The starting design is a 63-residue minibinder with two helices, set against methylated-DNA--[protein]-cysteine S-methyltransferase from Thermoflavifilum.

Target: MAVAYQQYLFTSLGWLHIRATDQALTAIQFSEKQGTDQPNELTFRAACQLTEFLEKKRTSFDLPLEFRGTDFQKKVWLALQRIPYGHTITYTELALWLGDEKCIRAAAHASGTNPLLILVPCHRVVGSHGHLTGYAGGLWRKQKLLELEGALAMQAEISW

Starting design: QMNREELKIREYNLKNFLKTAKIFMKRYEKKGPPGKKELKKFKKMYKEFLKEFRKVRKELKKQ

Here is the predicted structure of the unmutated complex.
Amino acid sequence: MAVAYQQYLFTSLGWLHIRATDQALTAIQFSEKQGTDQPNELTFRAACQLTEFLEKKRTSFDLPLEFRGTDFQKKVWLALQRIPYGHTITYTELALWLGDEKCIRAAAHASGTNPLLILVPCHRVVGSHGHLTGYAGGLWRKQKLLELEGALAMQAEISW
Amino acid sequence: QMNREELKIREYNLKNFLKTAKIFMKRYEKKGPPGKKELKKFKKMYKEFLKEFRKVRKELKKQ
Repeated sequence: MAVAYQQYLFTSLGWLHIRATDQALTAIQFSEKQGTDQPNELTFRAACQLTEFLEKKRTSFDLPLEFRGTDFQKKVWLALQRIPYGHTITYTELALWLGDEKCIRAAAHASGTNPLLILVPCHRVVGSHGHLTGYAGGLWRKQKLLELEGALAMQAEISW
Repeated sequence: QMNREELKIREYNLKNFLKTAKIFMKRYEKKGPPGKKELKKFKKMYKEFLKEFRKVRKELKKQ
């Protein structure tokens, strides 16, 4: 079993839990609380680049990733990486990119199991008519990420 | 211009980044010549983080 490194990053979206081996990032997930850091150079680089991204100083990432999942999940996660910053596609379009429009539900499910949030931009896939539908980090985070990227018109300040 | 909450988040992260960069600087110092390139990289990062940290703390004192 490879040694796992981890680091917690506090953000405007809450805590991010970053995990890596010696050679690649393996997980980035939202966490309700801070755990104990055991960083390596990759978790540190990821924390720095995620901070830059959330501050609008970076639009892409330069980090080695390792996907752990089924062949189909990996195919979906690789396809997600083709979605440009500031743009969205629909789940139907994603299924078409995968070569099978019949796999919409399976592609949506695989998108929801994305282990490397933000870096693999599953937040850029939306439903018909722009409905956000789902996100592993919660719809409010998906909305904030799309707004940050300029892919979704910023909502006026909500007043009740 | 960042509001106070955003500045507090940045201050917190910069403090932790300075600590982490220092850990890696010490590790690469101990390696001697084989670690020279990485040590130079982390020293540069440390200086940049420190500059930003001072700017953030100065801005927080104004607010």

The binder's first helix runs from the target's strand around Phe10 to its helix bearing Glu41 and Phe44, where the binder's second helix joins in. Binder Phe17, Thr20, Ala21, Phe24, Phe42, Met45 and Phe49 surround target Phe44, while binder Arg10 and Lys41 form salt bridges with target Glu55 and Glu41, respectively.

All structures and binding effects here are computed predictions, and none was measured in a laboratory. Each variant is built on, and compared with, the working design, meaning the best so far.

## Positions 9 and 12

What do Ile9Val and Tyr12Phe do together? By the model, they make binding far less likely. Binder Val9 keeps target Phe10 but no longer reaches Thr11 or Ser12. Binder Phe12 still meets target Phe10 and Trp15, but lacks the hydroxyl that hydrogen-bonded to Gln34. Either loss could matter.

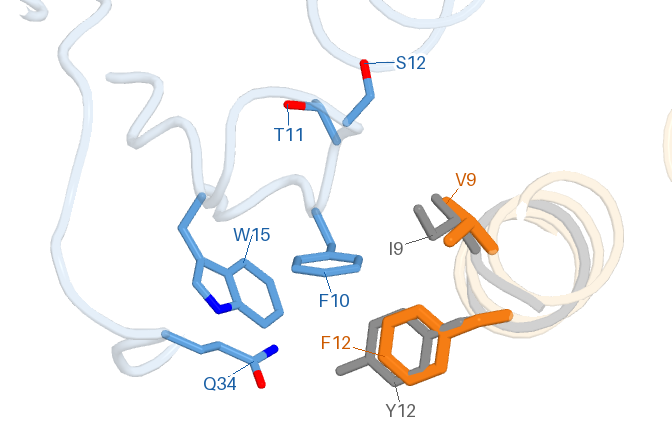
Ile9Val and Tyr12Phe near target Phe10, Trp15 and Gln34, with old side chains gray, new ones orange and target residues blue. Here and below, any dashes link polar atoms that lie close in one sampled model; the description keeps to bonds found in a majority of the models.

## Positions 24 and 49

How does the design fare with Phe24Glu and Phe49Gln? It is much less likely to bind, and the model cannot place it reliably. Binder Phe24 lay against target Pro39, Asn40, Glu41 and Phe44, and Phe49 against Phe44 and Cys48. Polar replacements probably cover this surface poorly, and Glu24 may repel target Glu41.

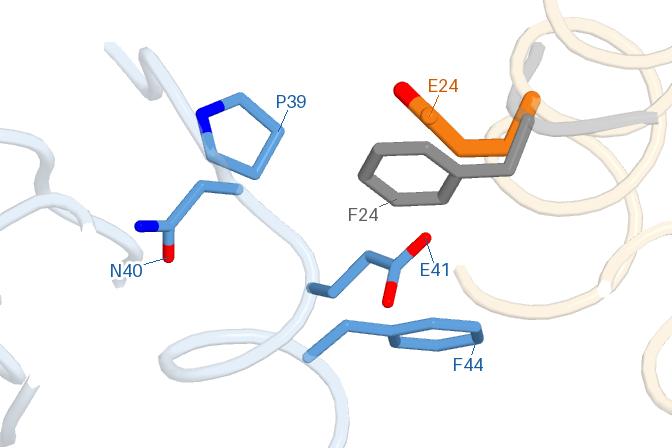
Phe24Glu, overlaid on the earlier design's pose, near target Pro39, Glu41 and Phe44.

## Positions 2 and 3

What follows from Met2Trp and Asn3Thr? The model finds binding more likely, and this becomes the working design. Neither original residue had a lasting hold on the target. Binder Trp2 now rests its broad ring against target Glu55, a plausible source of the gain, while Thr3 stays free.

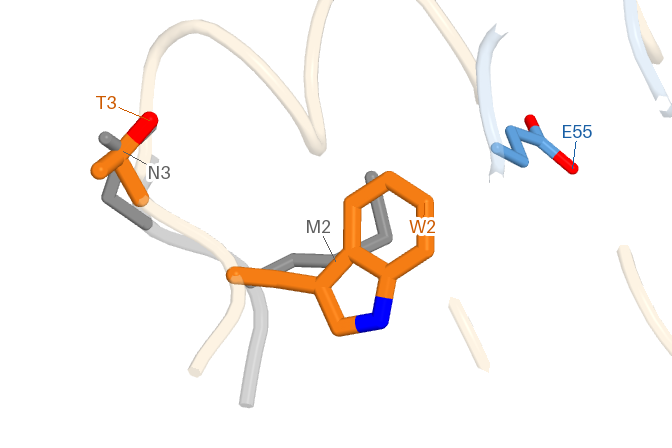
Met2Trp and Asn3Thr, with target Glu55.

## Positions 12 and 13

What happens with Tyr12His and Asn13Ala? Predicted binding becomes less likely. Binder His12 keeps the contacts with target Phe10 and Trp15, but Ala13 loses the hydrogen bond to the Phe10 backbone and only grazes Leu9 and Thr51.

Elsewhere, binder Ala21 leaves target Phe44, binder Thr20 meets target Pro39, and binder Asn16 hydrogen-bonds to target Gln7 and Asp37. These new contacts apparently do not compensate.

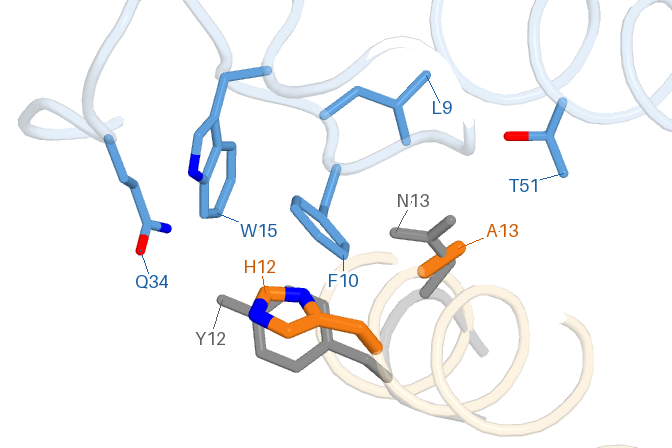
Tyr12His and Asn13Ala near target Leu9, Phe10, Trp15 and Thr51.

## Position 2

What is the effect of Trp2Asn alone? The variant is less likely to bind, by the model. The small, polar asparagine does not maintain the contact with target Glu55, which supports the idea that the tryptophan contributed to the earlier gain.

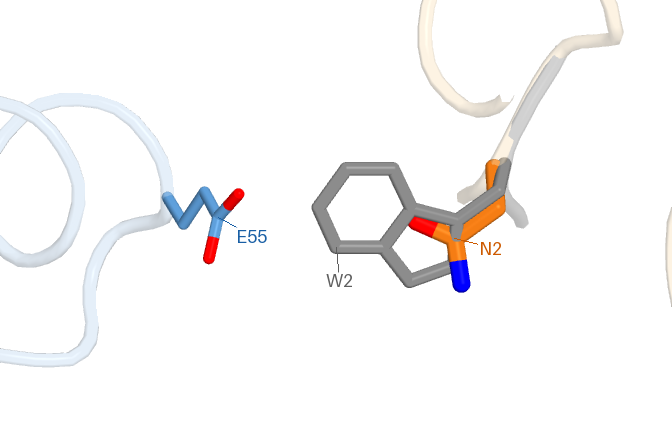
Trp2Asn beside target Glu55.

## Positions 17 and 41

Where do Phe17Tyr and Lys41Arg lead? Binding is far less likely in the model, which finds no dependable placement. Binder Phe17 sat among target Leu9, Phe44, Ala47, Cys48 and Thr51, where an added hydroxyl may not fit. Arginine keeps the charge that binder Lys41 offered target Glu41, so the tyrosine is the likelier cause, though it is not isolated.

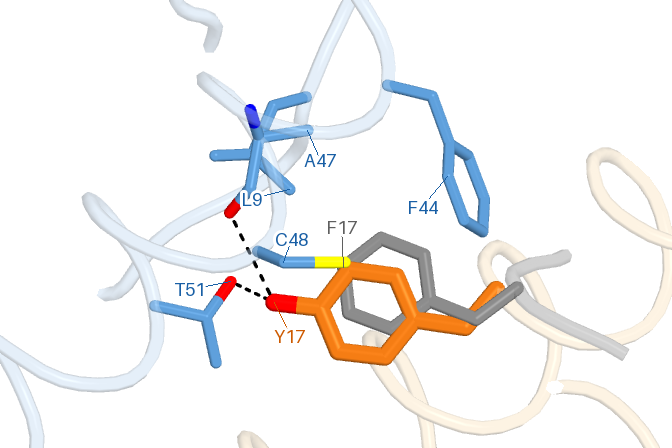
Phe17Tyr among target Leu9, Phe44, Ala47, Cys48 and Thr51.

## Positions 17 and 20

How about Phe17His with Thr20Val? The predicted chance of binding falls sharply. Binder His17 loses target Leu9, keeps Phe44, Ala47 and Cys48, and hydrogen-bonds to Thr51. Binder Val20 gives up threonine's hydroxyl and touches target Pro39 as well as Phe44. These modest contact changes do not explain so large a drop.

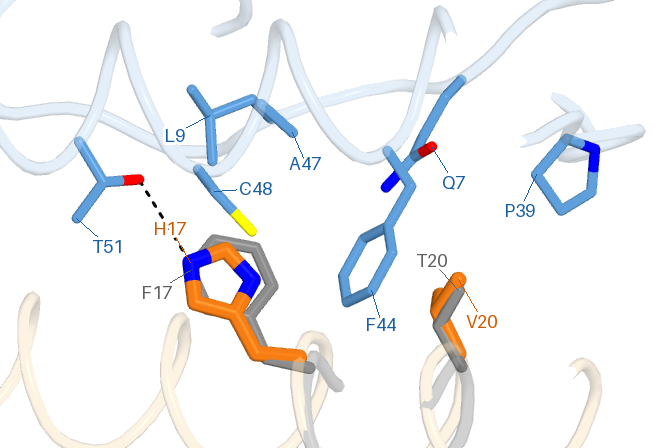
Phe17His and Thr20Val near target Leu9, Pro39, Phe44 and Thr51.

## Positions 16 and 23

What comes of Asn16Ser and Ile23Met? This variant is more likely to bind, by the model, and both substitutions are carried forward. Binder Met23 reaches the nonpolar ring of target Pro39, which isoleucine did not, perhaps because methionine is longer and more flexible. Position 16 has no persistent contact before or after, though its contribution cannot be separated.

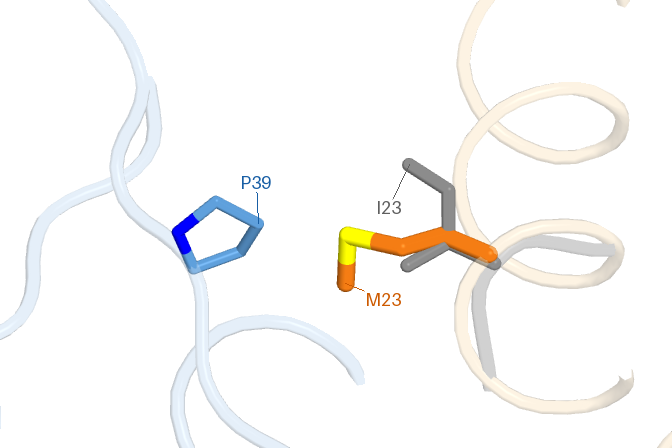
Ile23Met beside target Pro39.

## Positions 13 and 20

What if Asn13Val accompanies Thr20Ile? The model rates binding much less likely. Binder Val13 lies against target Leu9, but its side chain cannot hydrogen-bond to the Phe10 backbone. Binder Ile20 keeps target Phe44 and adds Gln7. The lost bond, the extra bulk or both may be responsible.

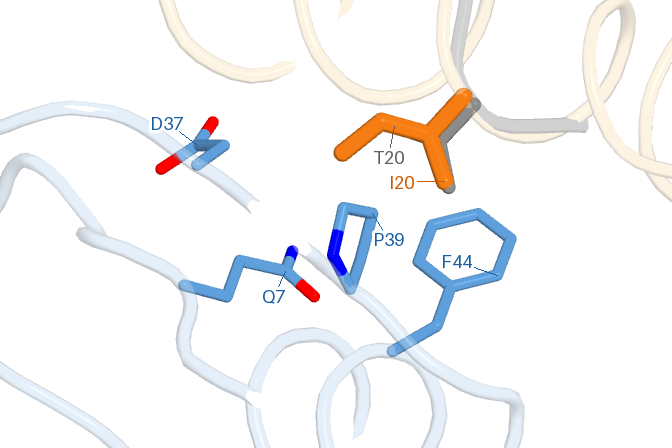
Thr20Ile near target Gln7, Asp37, Pro39 and Phe44.

## Positions 17 and 28

How do Phe17Tyr and Tyr28Lys fare? They leave the design far less likely to bind, with no trustworthy modelled position. Binder Tyr28 both rested against target Glu41 and hydrogen-bonded to it, a role lysine may not fill despite its complementary charge. Both variants with binder Tyr17 fare badly, again suggesting a poor fit beside target Phe44, although each carries another substitution.

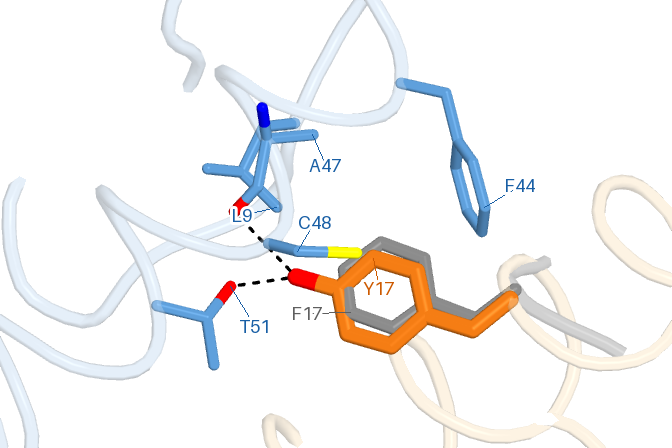
Phe17Tyr with target Leu9, Phe44, Ala47, Cys48 and Thr51.

## Position 20

What does Thr20Leu do by itself? Binding becomes less likely in the model, even though binder Leu20 keeps target Phe44 and adds Pro39. The contacts do not explain this. Valine, isoleucine and leucine all appear here in poorer variants, so threonine's small size combined with its hydroxyl may suit the site.

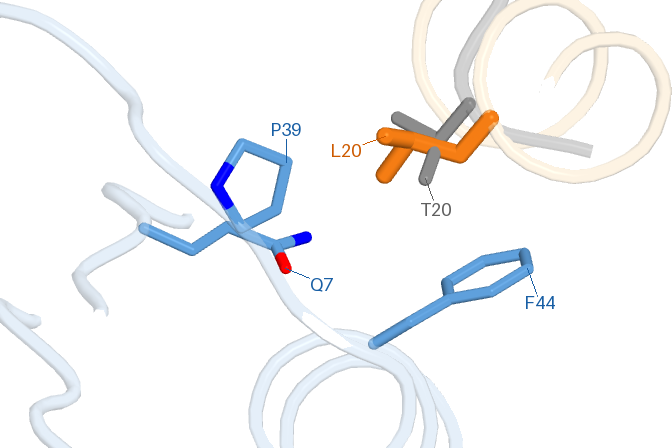
Thr20Leu near target Gln7, Pro39 and Phe44.

## Positions 2 and 13

What results from Trp2Pro and Asn13Val? The model judges this pair less likely to bind. Binder Pro2 loses target Glu55, and Val13 trades the backbone hydrogen bond for glancing contact with target Leu9, Phe10 and Thr51. Binder Tyr12 also loses its bond to target Gln34. The drop is smaller than when Val13 came with Ile20, hinting that Ile20 carried its own cost.

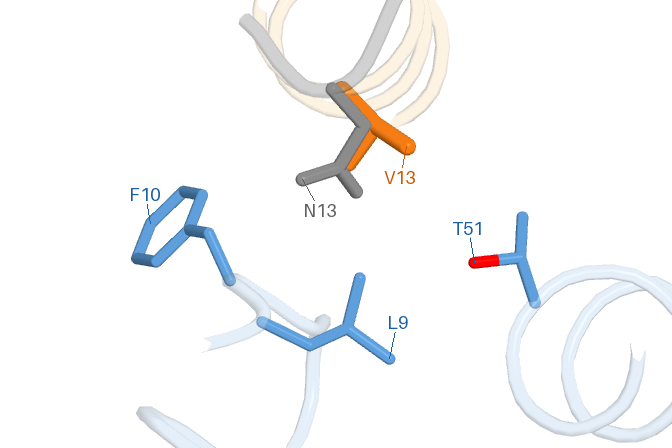
Asn13Val near target Leu9, Phe10 and Thr51.

## Position 13

And Asn13Met on its own? It makes predicted binding far less likely, and the binder's placement becomes uncertain. Methionine is longer than asparagine and lacks the amide that bonded to the backbone of target Phe10. Together with the alanine and valine variants, this suggests that the site needs a compact hydrogen-bonding group.

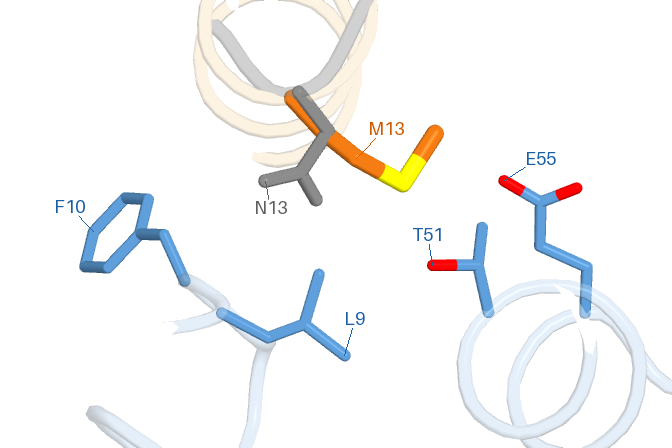
Asn13Met, overlaid on the earlier design's pose, near target Leu9, Phe10, Thr51 and Glu55.

## Position 38

What does Glu38Lys change? By the model, binding is more likely, and the substitution joins the working design. Binder Glu38, on the second helix, made no lasting contact. Lys38 lies along target Glu41 and forms a salt bridge with it, so the gain probably comes from replacing a like charge with an opposite one.

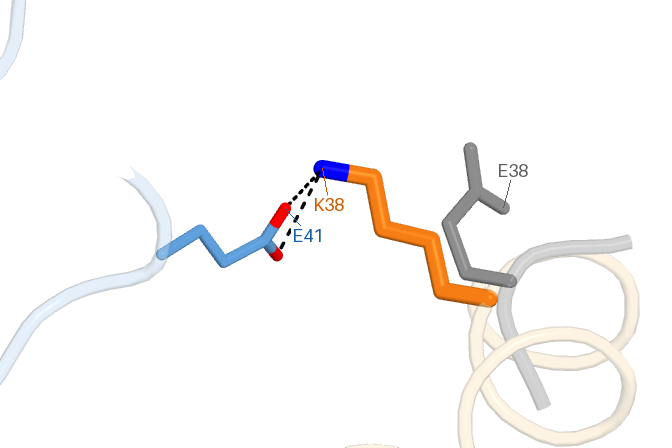
Glu38Lys beside target Glu41.

## Positions 12 and 15

How does the design respond to Tyr12His and Lys15Ala? It is about as likely to bind, by the model, and neither is kept. Binder His12 retains target Phe10 and Trp15 without the Gln34 hydrogen bond, while binder position 15 stays out of the interface. This points toward Asn13Ala as the costlier part of the earlier His12 variant.

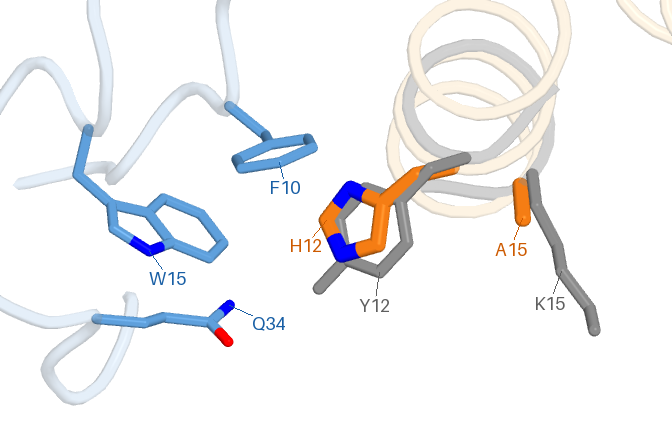
Tyr12His and Lys15Ala, with target Phe10, Trp15 and Gln34.

## Position 12

Where does Tyr12Gln leave the design? The modelled likelihood of binding hardly moves, and tyrosine stays. Binder Gln12 keeps target Phe10 but loses Trp15 and the bond to Gln34. Neither the ring nor that bond seems essential, which casts suspicion on Ile9Val in the first variant.

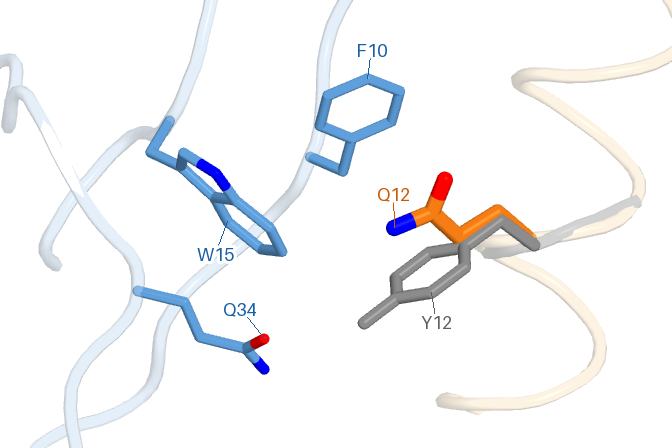
Tyr12Gln near target Phe10, Trp15 and Gln34.

## Positions 24 and 49, other residues

What about Phe24Arg with Phe49Asp? Binding is much less likely, and the model settles on no reliable arrangement. Both binder rings touched target Phe44, and Phe24 also met Asn40 and Glu41. Since the pair fares badly with either charge at position 24, lost nonpolar cover is a better explanation than repulsion alone.

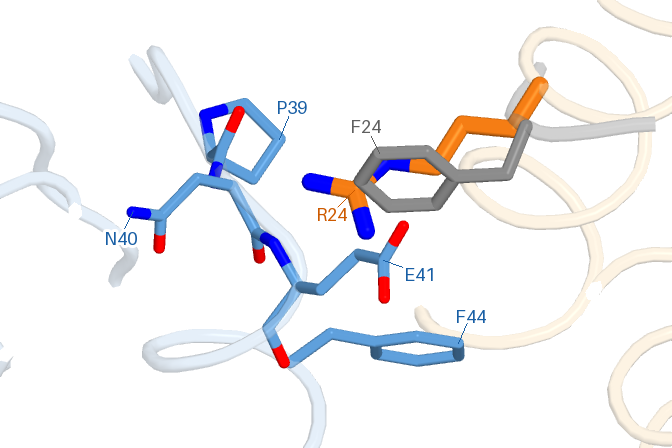
Phe24Arg, overlaid on the earlier design's pose, near target Asn40, Glu41 and Phe44.

## Positions 12 and 17

What do Tyr12Val and Phe17Ser bring? The variant is less likely to bind, according to the model. Binder Val12 keeps only target Phe10, and Ser17 merely brushes target Phe44. Glutamine gave up the same contacts at position 12 without evident cost, so the space vacated by Phe17 is the more plausible cause.

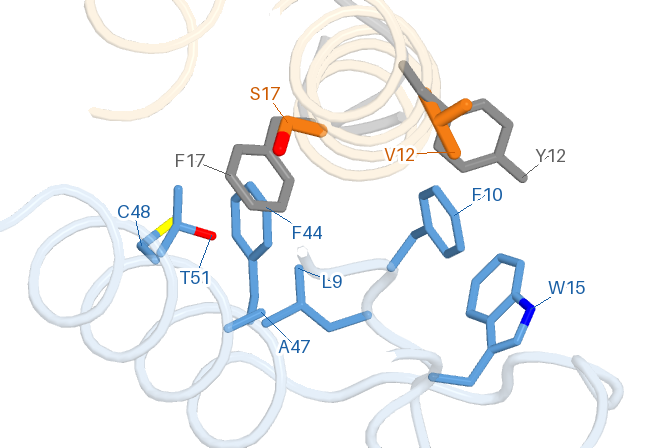
Phe17Ser and Tyr12Val near target Leu9, Phe10, Trp15 and Phe44.

## Position 17

What does Phe17His do alone? The predicted chance of binding is essentially unchanged, and phenylalanine stays. Binder His17 loses target Leu9 but keeps a ring against Phe44, Ala47 and Cys48, and its hydrogen bond to Thr51 may offset the loss. This implicates Thr20Val, or the combination, in the earlier steep drop, although the working design has since changed.

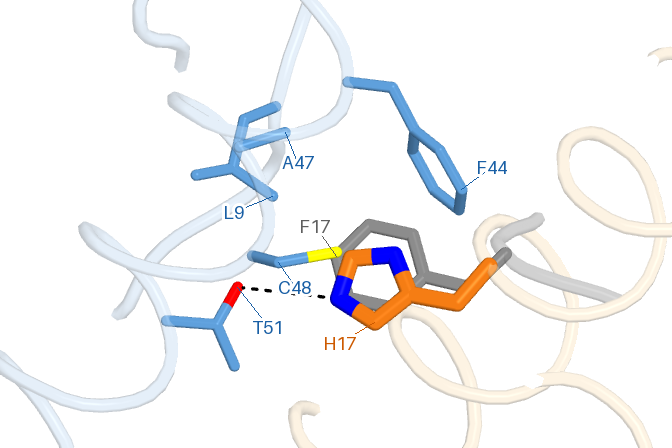
Phe17His among target Leu9, Phe44, Ala47, Cys48 and Thr51.

## The resulting design

The best design overall carries Met2Trp, Asn3Thr, Asn16Ser, Ile23Met and Glu38Lys. By the model, it is far more likely to bind than the starting design, and its interface is predicted with confidence.

Final design: QWTREELKIREYNLKSFLKTAKMFMKRYEKKGPPGKKKLKKFKKMYKEFLKEFRKVRKELKKQ

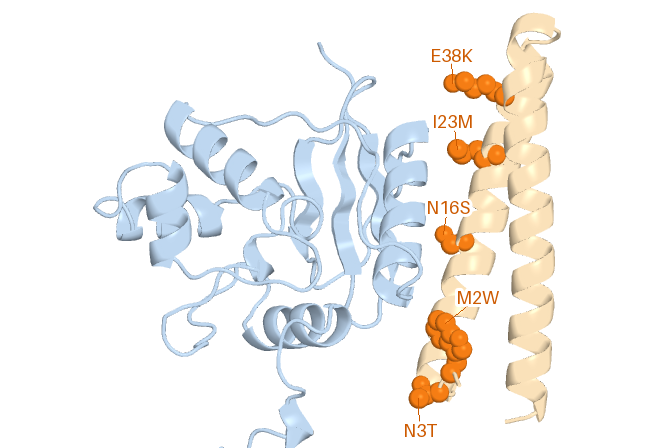
The whole final complex, with the target pale blue, the binder pale orange and side chains that differ from the start as orange spheres.

## What this target wants

The predictions favor a largely nonpolar cover over target Phe44, supplied by binder Phe17, Ala21, Phe24, Phe42, Met45 and Phe49, with threonine at position 20. Position 17 accepts phenylalanine or histidine, while variants with tyrosine or serine fare worse.

Near target Phe10, they favor binder Asn13 for its backbone hydrogen bond and, less certainly, Ile9 for its reach. Position 12 is more forgiving, accepting histidine or glutamine in place of tyrosine.

Around the edges, they favor binder Lys38 and Tyr28 at target Glu41, binder Met23 at target Pro39, and binder Trp2 at target Glu55, which also pairs with binder Arg10.

They argue against making binder positions 24 and 49 polar or charged together, and against nonpolar replacements for Asn13 or Thr20, even when these add contacts.